# Editing a nanobody against a Pontibacter BON domain-containing protein

The target is a BON domain-containing protein from Pontibacter.

Target sequence: MGKRQIRIYRNQLADHLPDLLQQLTVQVVLRNRVVVQGVLQHVSVQELELLDGRRHKHTIPVPEVEEVIYDIEAPY

Starting nanobody, numbered sequentially along the chain: EVQLVESGGGQVETGGSLRLSCQASGSTDSIFRMAWFRQRPGKEREFVATIEVKYGSTTYGSSVKGRFTISRDNAKSTVYLQMNSLKPEDTAVYYCYALSDTRKSWGQGTQVTVSS

All structures here, and all gains, losses and ties in binding, are computed rather than measured.

## 1. L99Q

In silico, the L99Q variant's affinity is on par with that of the starting design. In CDR3, L99 rests against target L24, whereas Q99 hydrogen-bonds to the backbone of target Q23. Binder R33 also gains a bond to the backbone of target L40. The polar gains appear to offset the lost packing, and the start remains the current lead.

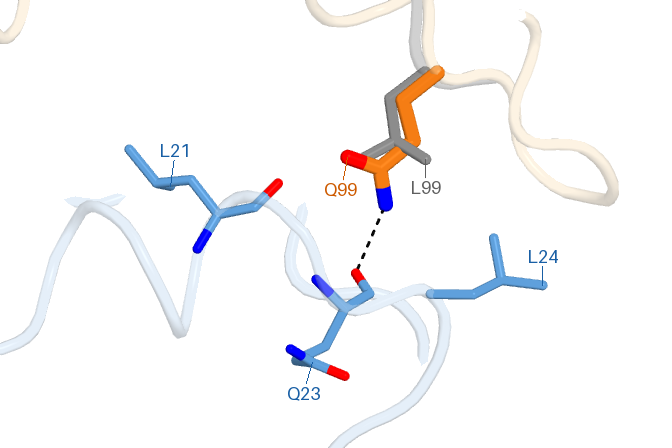
L99Q near target L21, Q23 and L24, with the old side chain gray, the new one orange and target residues blue. Throughout, dashed lines are the polar contacts of just the one model drawn; the text counts only contacts that most of the models share.

## 2. F32N

Once F32N is introduced, the nanobody is predicted to bind far more weakly. The CDR1 phenylalanine lies across the target strand at V39, L40 and Q41, and with asparagine no reliable complex emerges. The starting design seems to depend on that ring, so F32 stays.

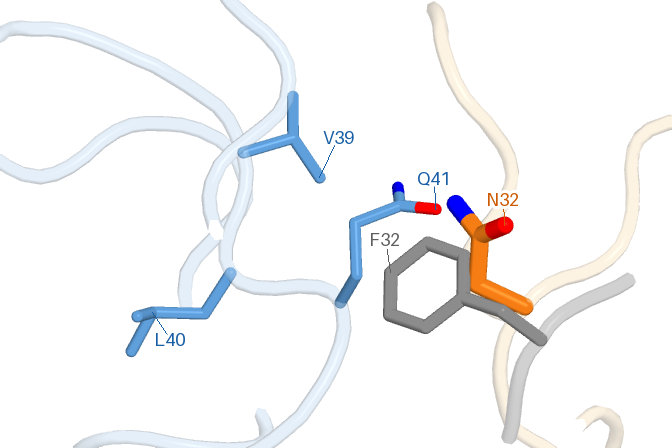
F32N beside target V39, L40 and Q41.

## 3. R33Y/K104R

Between R33Y/K104R and the current lead, predicted binding favors the variant. In CDR1, Y33 retains the arginine's contact with target L21, adds packing on target H42 and hydrogen-bonds to the backbone of target V43, a bond that binder E52 gives up. In CDR3, R104 keeps the lysine's bond to the backbone of target Q22 and extends its packing from target L24 to Q22 and Q23.

Binder T50 and Y97 also settle against target L21, and Y97 moves its backbone bond from target Q22 to L21. Broader coverage of this patch may explain the gain, though neither edit can be credited alone. Both are carried forward.

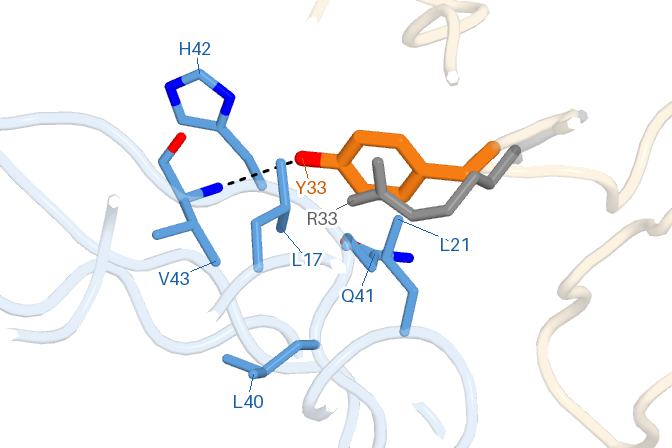
R33Y among target L21, H42, V43 and their neighbors.

## 4. Y33I/Y97F

Against the target, Y33I/Y97F is predicted to perform far worse than the current lead, with no dependable pose. Y33 and the CDR3 residue Y97 both pack on target L21, and they bond to the backbone of target V43 and L21, respectively. Neither replacement has a hydroxyl, which suggests that hydrophobic bulk is not enough, although the two effects cannot be separated.

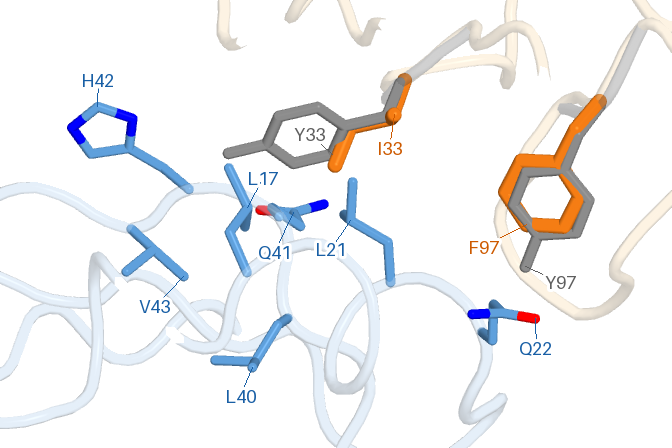
Y33I/Y97F laid onto the earlier design's pose, near target L21, Q22, H42 and V43.

## 5. R104I

With R104I, computed affinity falls sharply and no convincing complex forms. R104 runs along target Q22, Q23 and L24 and bonds to the Q22 backbone. A short, branched isoleucine cannot donate a side-chain hydrogen bond and probably lacks the reach as well.

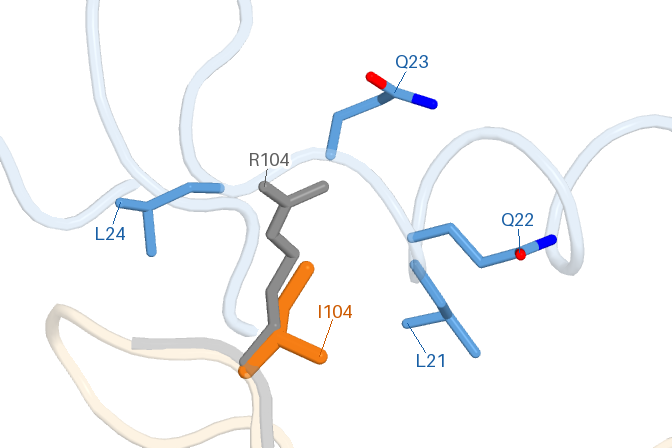
R104I laid onto the earlier design's pose, beside target L21 through L24.

## 6. F32N

In silico, F32N improves affinity greatly over the current lead. F32 covers target V39 and Q41, while N32 touches only Q41, and binder D101 regains a hydrogen bond to that glutamine. The smaller side chain may leave room for this bond.

The same edit was very costly in variant 2. With Y33 and R104 now present, the interface apparently no longer needs the ring. N32 joins the current lead.

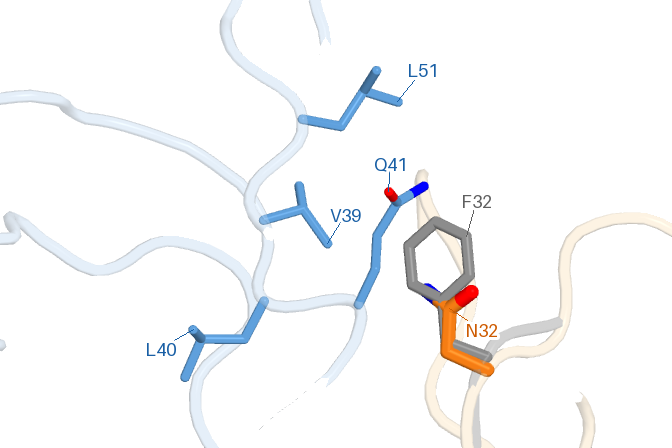
F32N near target V39, L40, Q41 and L51.

## 7. Y33S

Once Y33S is introduced, the modelled binder becomes much weaker. Serine bonds to target H42 and the backbone of target Q41, but gives up the tyrosine's packing on target L21 and H42 and its bond to V43. The pose shifts, taking binder T50 off target L21 and breaking binder E52's bond to target H42. A hydroxyl without the ring seems insufficient, despite new contacts elsewhere.

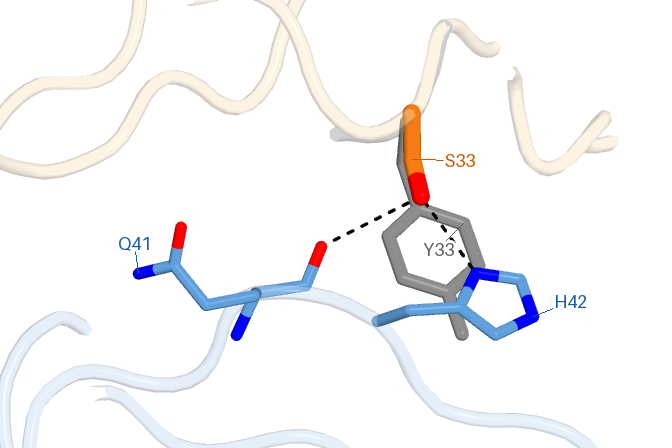
Y33S near target Q41 and H42, with the old binder laid onto the new pose.

## 8. Y55T/R103E

Between Y55T/R103E and the current lead, predicted binding favors the lead. In CDR2, Y55 lies against target H42 and bonds to target E49, whereas the shorter threonine merely grazes H42. CDR3 position 103 only brushes target L24 with either residue. Losing the tyrosine is the visible cost, but the charge reversal may contribute too.

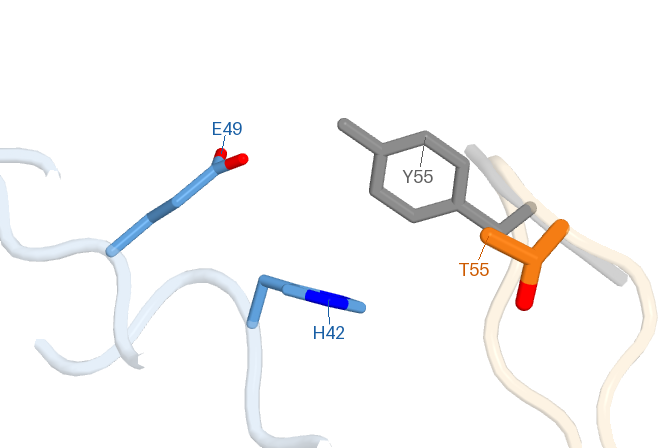
Y55T beside target H42 and E49.

## 9. D29S

Against the target, D29S is expected to perform on par with the current lead. Neither side chain makes a lasting contact from this CDR1 position, so removing the charge plausibly matters little. D29 stays.

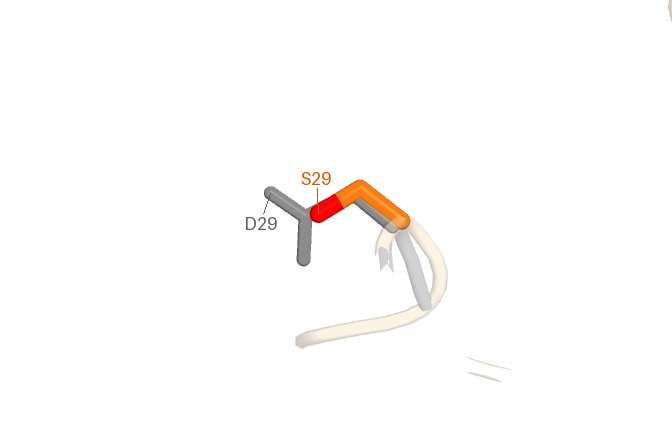
D29S, with no target residue close enough to be drawn.

## 10. L99D/S100T

With L99D/S100T, predicted affinity drops steeply and no trustworthy pose remains. Binder L99 packs on target L21 and L24, while S100 skims target L24 and V39. Placing a charge against leucines is likely to be costly, although the added branch at position 100 could also disturb CDR3.

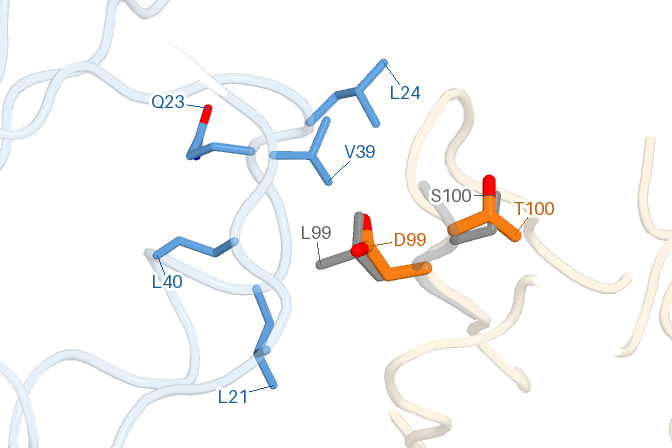
L99D/S100T laid onto the earlier design's pose, near target L21, L24 and V39.

## 11. T50W/D101L

In silico, the affinity of T50W/D101L declines steeply relative to the current lead, and its pose is unresolved. In CDR2, T50 sits against target L21, where tryptophan may not fit. In CDR3, D101 touches target L51 and bonds to target Q41, a bond that leucine's side chain cannot make. Either edit could be responsible.

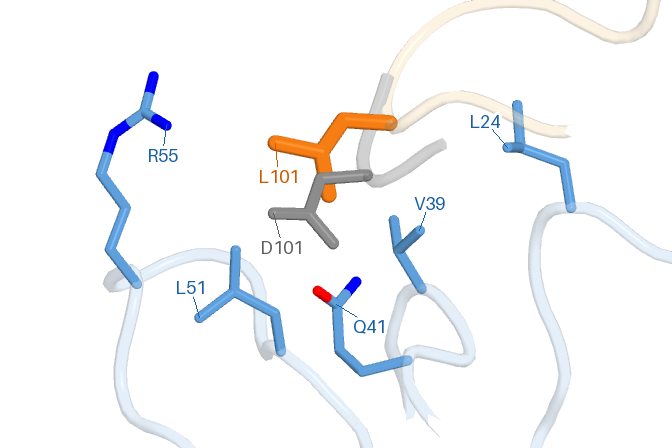
D101L near target Q41, L51 and R55.

## 12. L99I

Once L99I is introduced, predicted binding becomes far weaker. Isoleucine keeps the contact with target L21 but loses L24. Farther away, binder Y55 and D101 lose their bonds to target E49 and Q41, and binder T59 leaves target L17. Because the two side chains are isomers, shape is the likely cause: branching next to the backbone may unsettle CDR3.

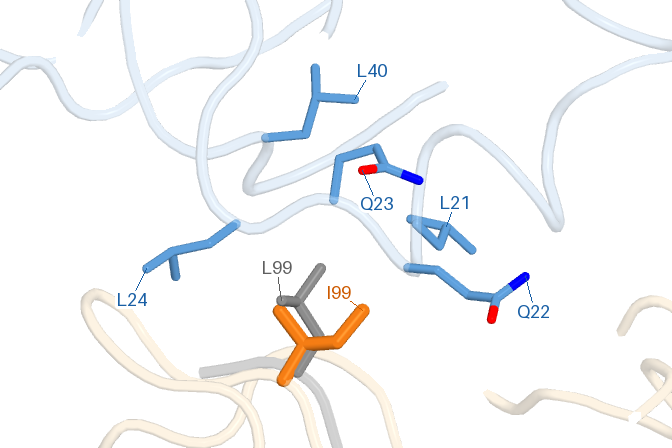
L99I near target L21, L24 and L40.

## 13. Y33H

Between Y33H and the current lead, computed binding strongly favors the lead. Histidine preserves the packing on target L21 and H42 and the bond to the V43 backbone, yet the pose shifts. Binder K54 gains a salt bridge to target E47, while binder Y55 loses its bond to target E49 and binder E52 stops packing on target H42. The shorter ring may satisfy its own partners only by displacing CDR2.

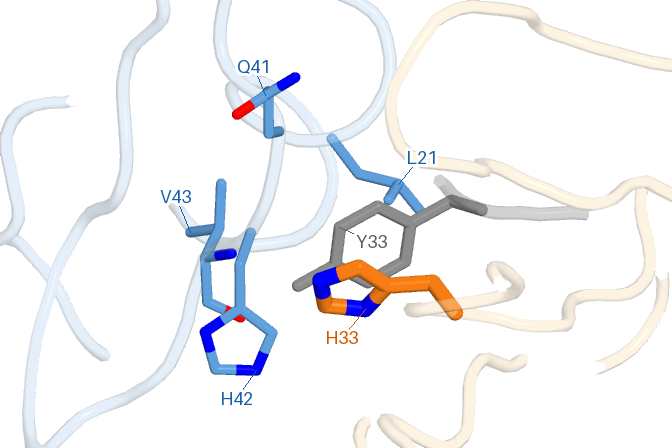
Y33H among target L21, Q41, H42 and V43.

## 14. Y55K

Against the target, Y55K is predicted to do worse than the current lead. Lysine still touches target H42 and replaces the hydrogen bond to target E49 with a salt bridge. The contacts alone do not explain the decline, though a flexible chain may cover histidine less well than a flat ring.

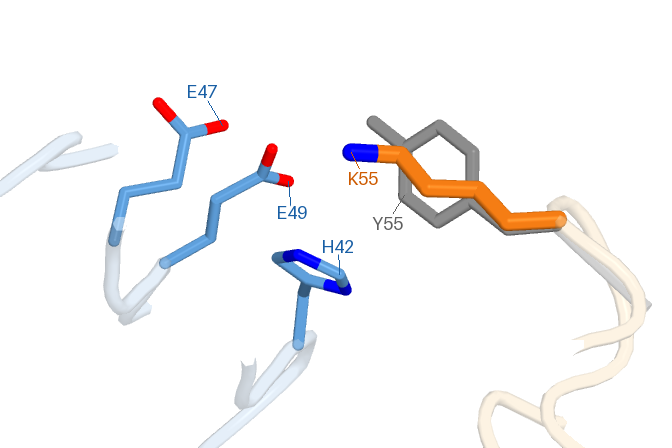
Y55K near target H42, E47 and E49.

## 15. R103F

With R103F, modelled affinity falls markedly. The arginine only brushes target L24, and phenylalanine finds no stable partner. Binder L99 also loses its packing on target L24, hinting at an indirect effect on CDR3 shape, but so small a change in contacts hardly accounts for the size of the loss.

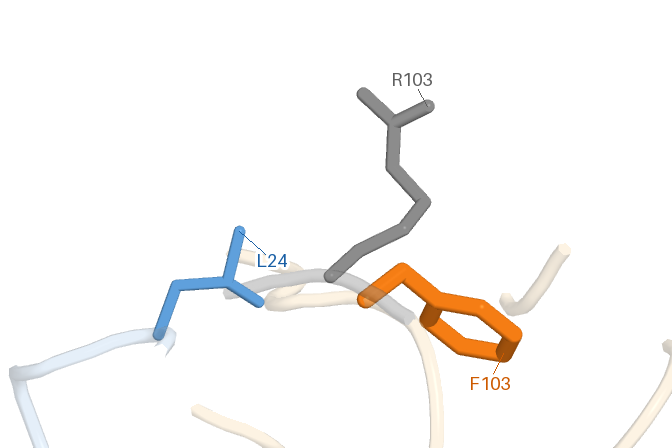
R103F beside target L24.

## 16. N32F/R103S

In silico, N32F/R103S has lower affinity than the current lead. F32 again covers target V39 as well as Q41, and position 103 still just grazes target L24. Binder D101 trades its bond to target Q41 for a salt bridge to target R55, and binder T59 leaves target L17. This fits the preference for N32 in variant 6, although R103S may share the cost.

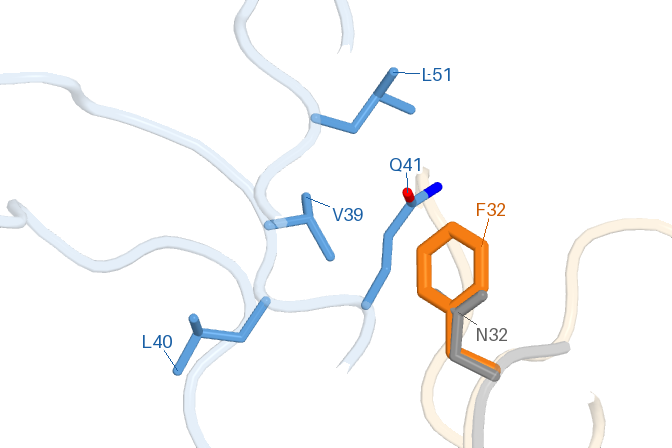
N32F near target V39, L40, Q41 and L51.

## 17. L99Q

Once L99Q is introduced, the nanobody is predicted to bind more tightly. Q99 gives up the leucine's contact with target L24 but keeps L21 and bonds to the backbone of target L40. Binder Y97 and R104 gain packing on target Q22, while binder T59 leaves target L17.

In variant 1, the same glutamine bonded to target Q23 and brought no advantage. Here it seems placed to pack on the helix while reaching the strand. Q99 is carried forward.

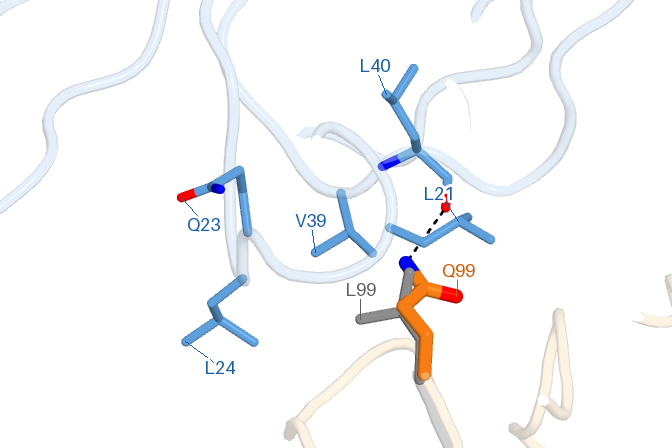
L99Q among target L21, L24, L40 and their neighbors.

## 18. R104Q

Between R104Q and the current lead, predicted binding is a tie. Glutamine keeps the bond to the backbone of target Q22 and the packing on target L24, losing only packing on Q22 and Q23. Together with R104I, this suggests that a long hydrogen-bond donor matters more than positive charge. R104 stays.

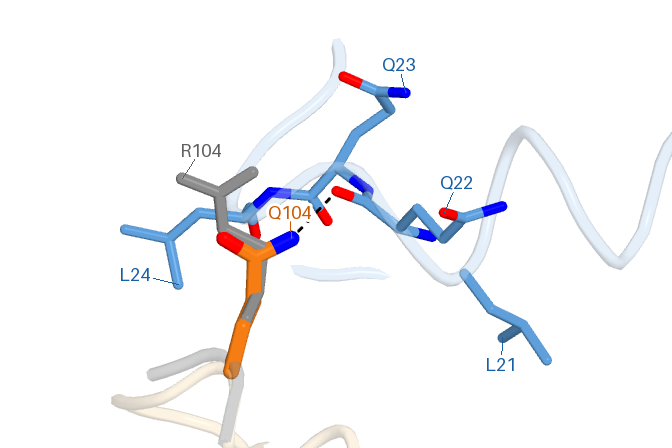
R104Q beside target L21 through L24.

## 19. S100K

Against the target, S100K is predicted to perform far worse than the current lead. Serine lightly touches target V39, and lysine makes no lasting contact. Binder N32 and the D101 backbone gain bonds to target Q41, and binder T102 meets target V39. However, binder Q99 and Y97 lose packing on target L21 and Q22, respectively, and binder K54 loses its salt bridge to target E49. The long side chain probably rearranges CDR3 at the expense of the helix contacts.

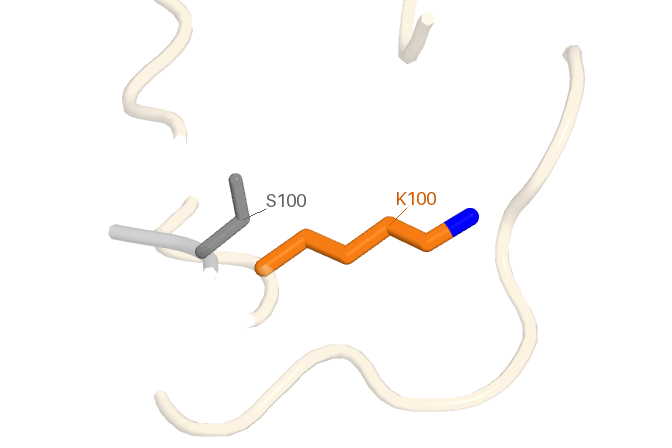
S100K, with no target residue close enough to be drawn.

## What the predictions favor

The best design is variant 17, which carries F32N/R33Y/L99Q/K104R. It has a confidently modelled interface and is predicted to bind far better than the start.

Final sequence: EVQLVESGGGQVETGGSLRLSCQASGSTDSINYMAWFRQRPGKEREFVATIEVKYGSTTYGSSVKGRFTISRDNAKSTVYLQMNSLKPEDTAVYYCYAQSDTRRSWGQGTQVTVSS

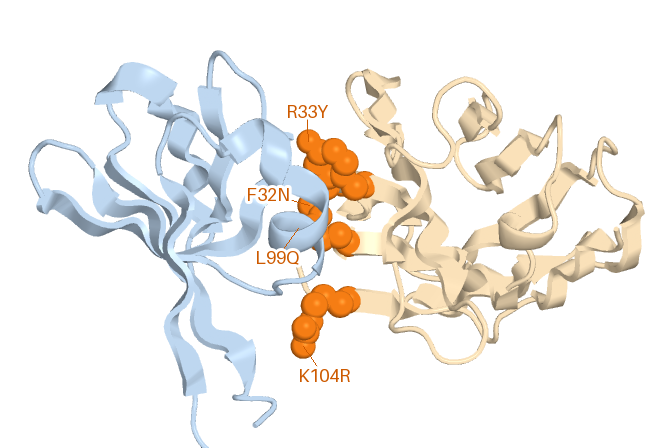
The final complex, with the target pale blue, the binder pale orange and side chains that differ from the start as orange spheres.

The predictions favor a binder that covers target L21 while hydrogen-bonding to the backbone around it. Binder Y33, T50, Y97 and Q99 all pack on that leucine, and Y33, Y97 and Q99 bond to the backbone of target V43, L21 and L40, respectively. Position 33 does best with tyrosine, and position 104 needs a long donor, such as arginine or glutamine, for the backbone of target Q22. Framework residues F37 and F47 rest on target Q22 and P18.

Along the target strands, Q41 is best served by binder N32 and D101, once Y33 and R104 are present. Target H42 and E49 favor a tyrosine at binder position 55, alongside binder E52 and K54.

The edits to avoid are smaller residues at binder position 33, isoleucine at 99 or 104, lysine at 55 or 100, and phenylalanine at 103. Aspartate at 99, tryptophan at 50, leucine at 101 and phenylalanine at 97 are suspect, but appear only in paired edits. Preferences at 32 and 99 depend on the surrounding residues, so they are worth retesting whenever the interface changes.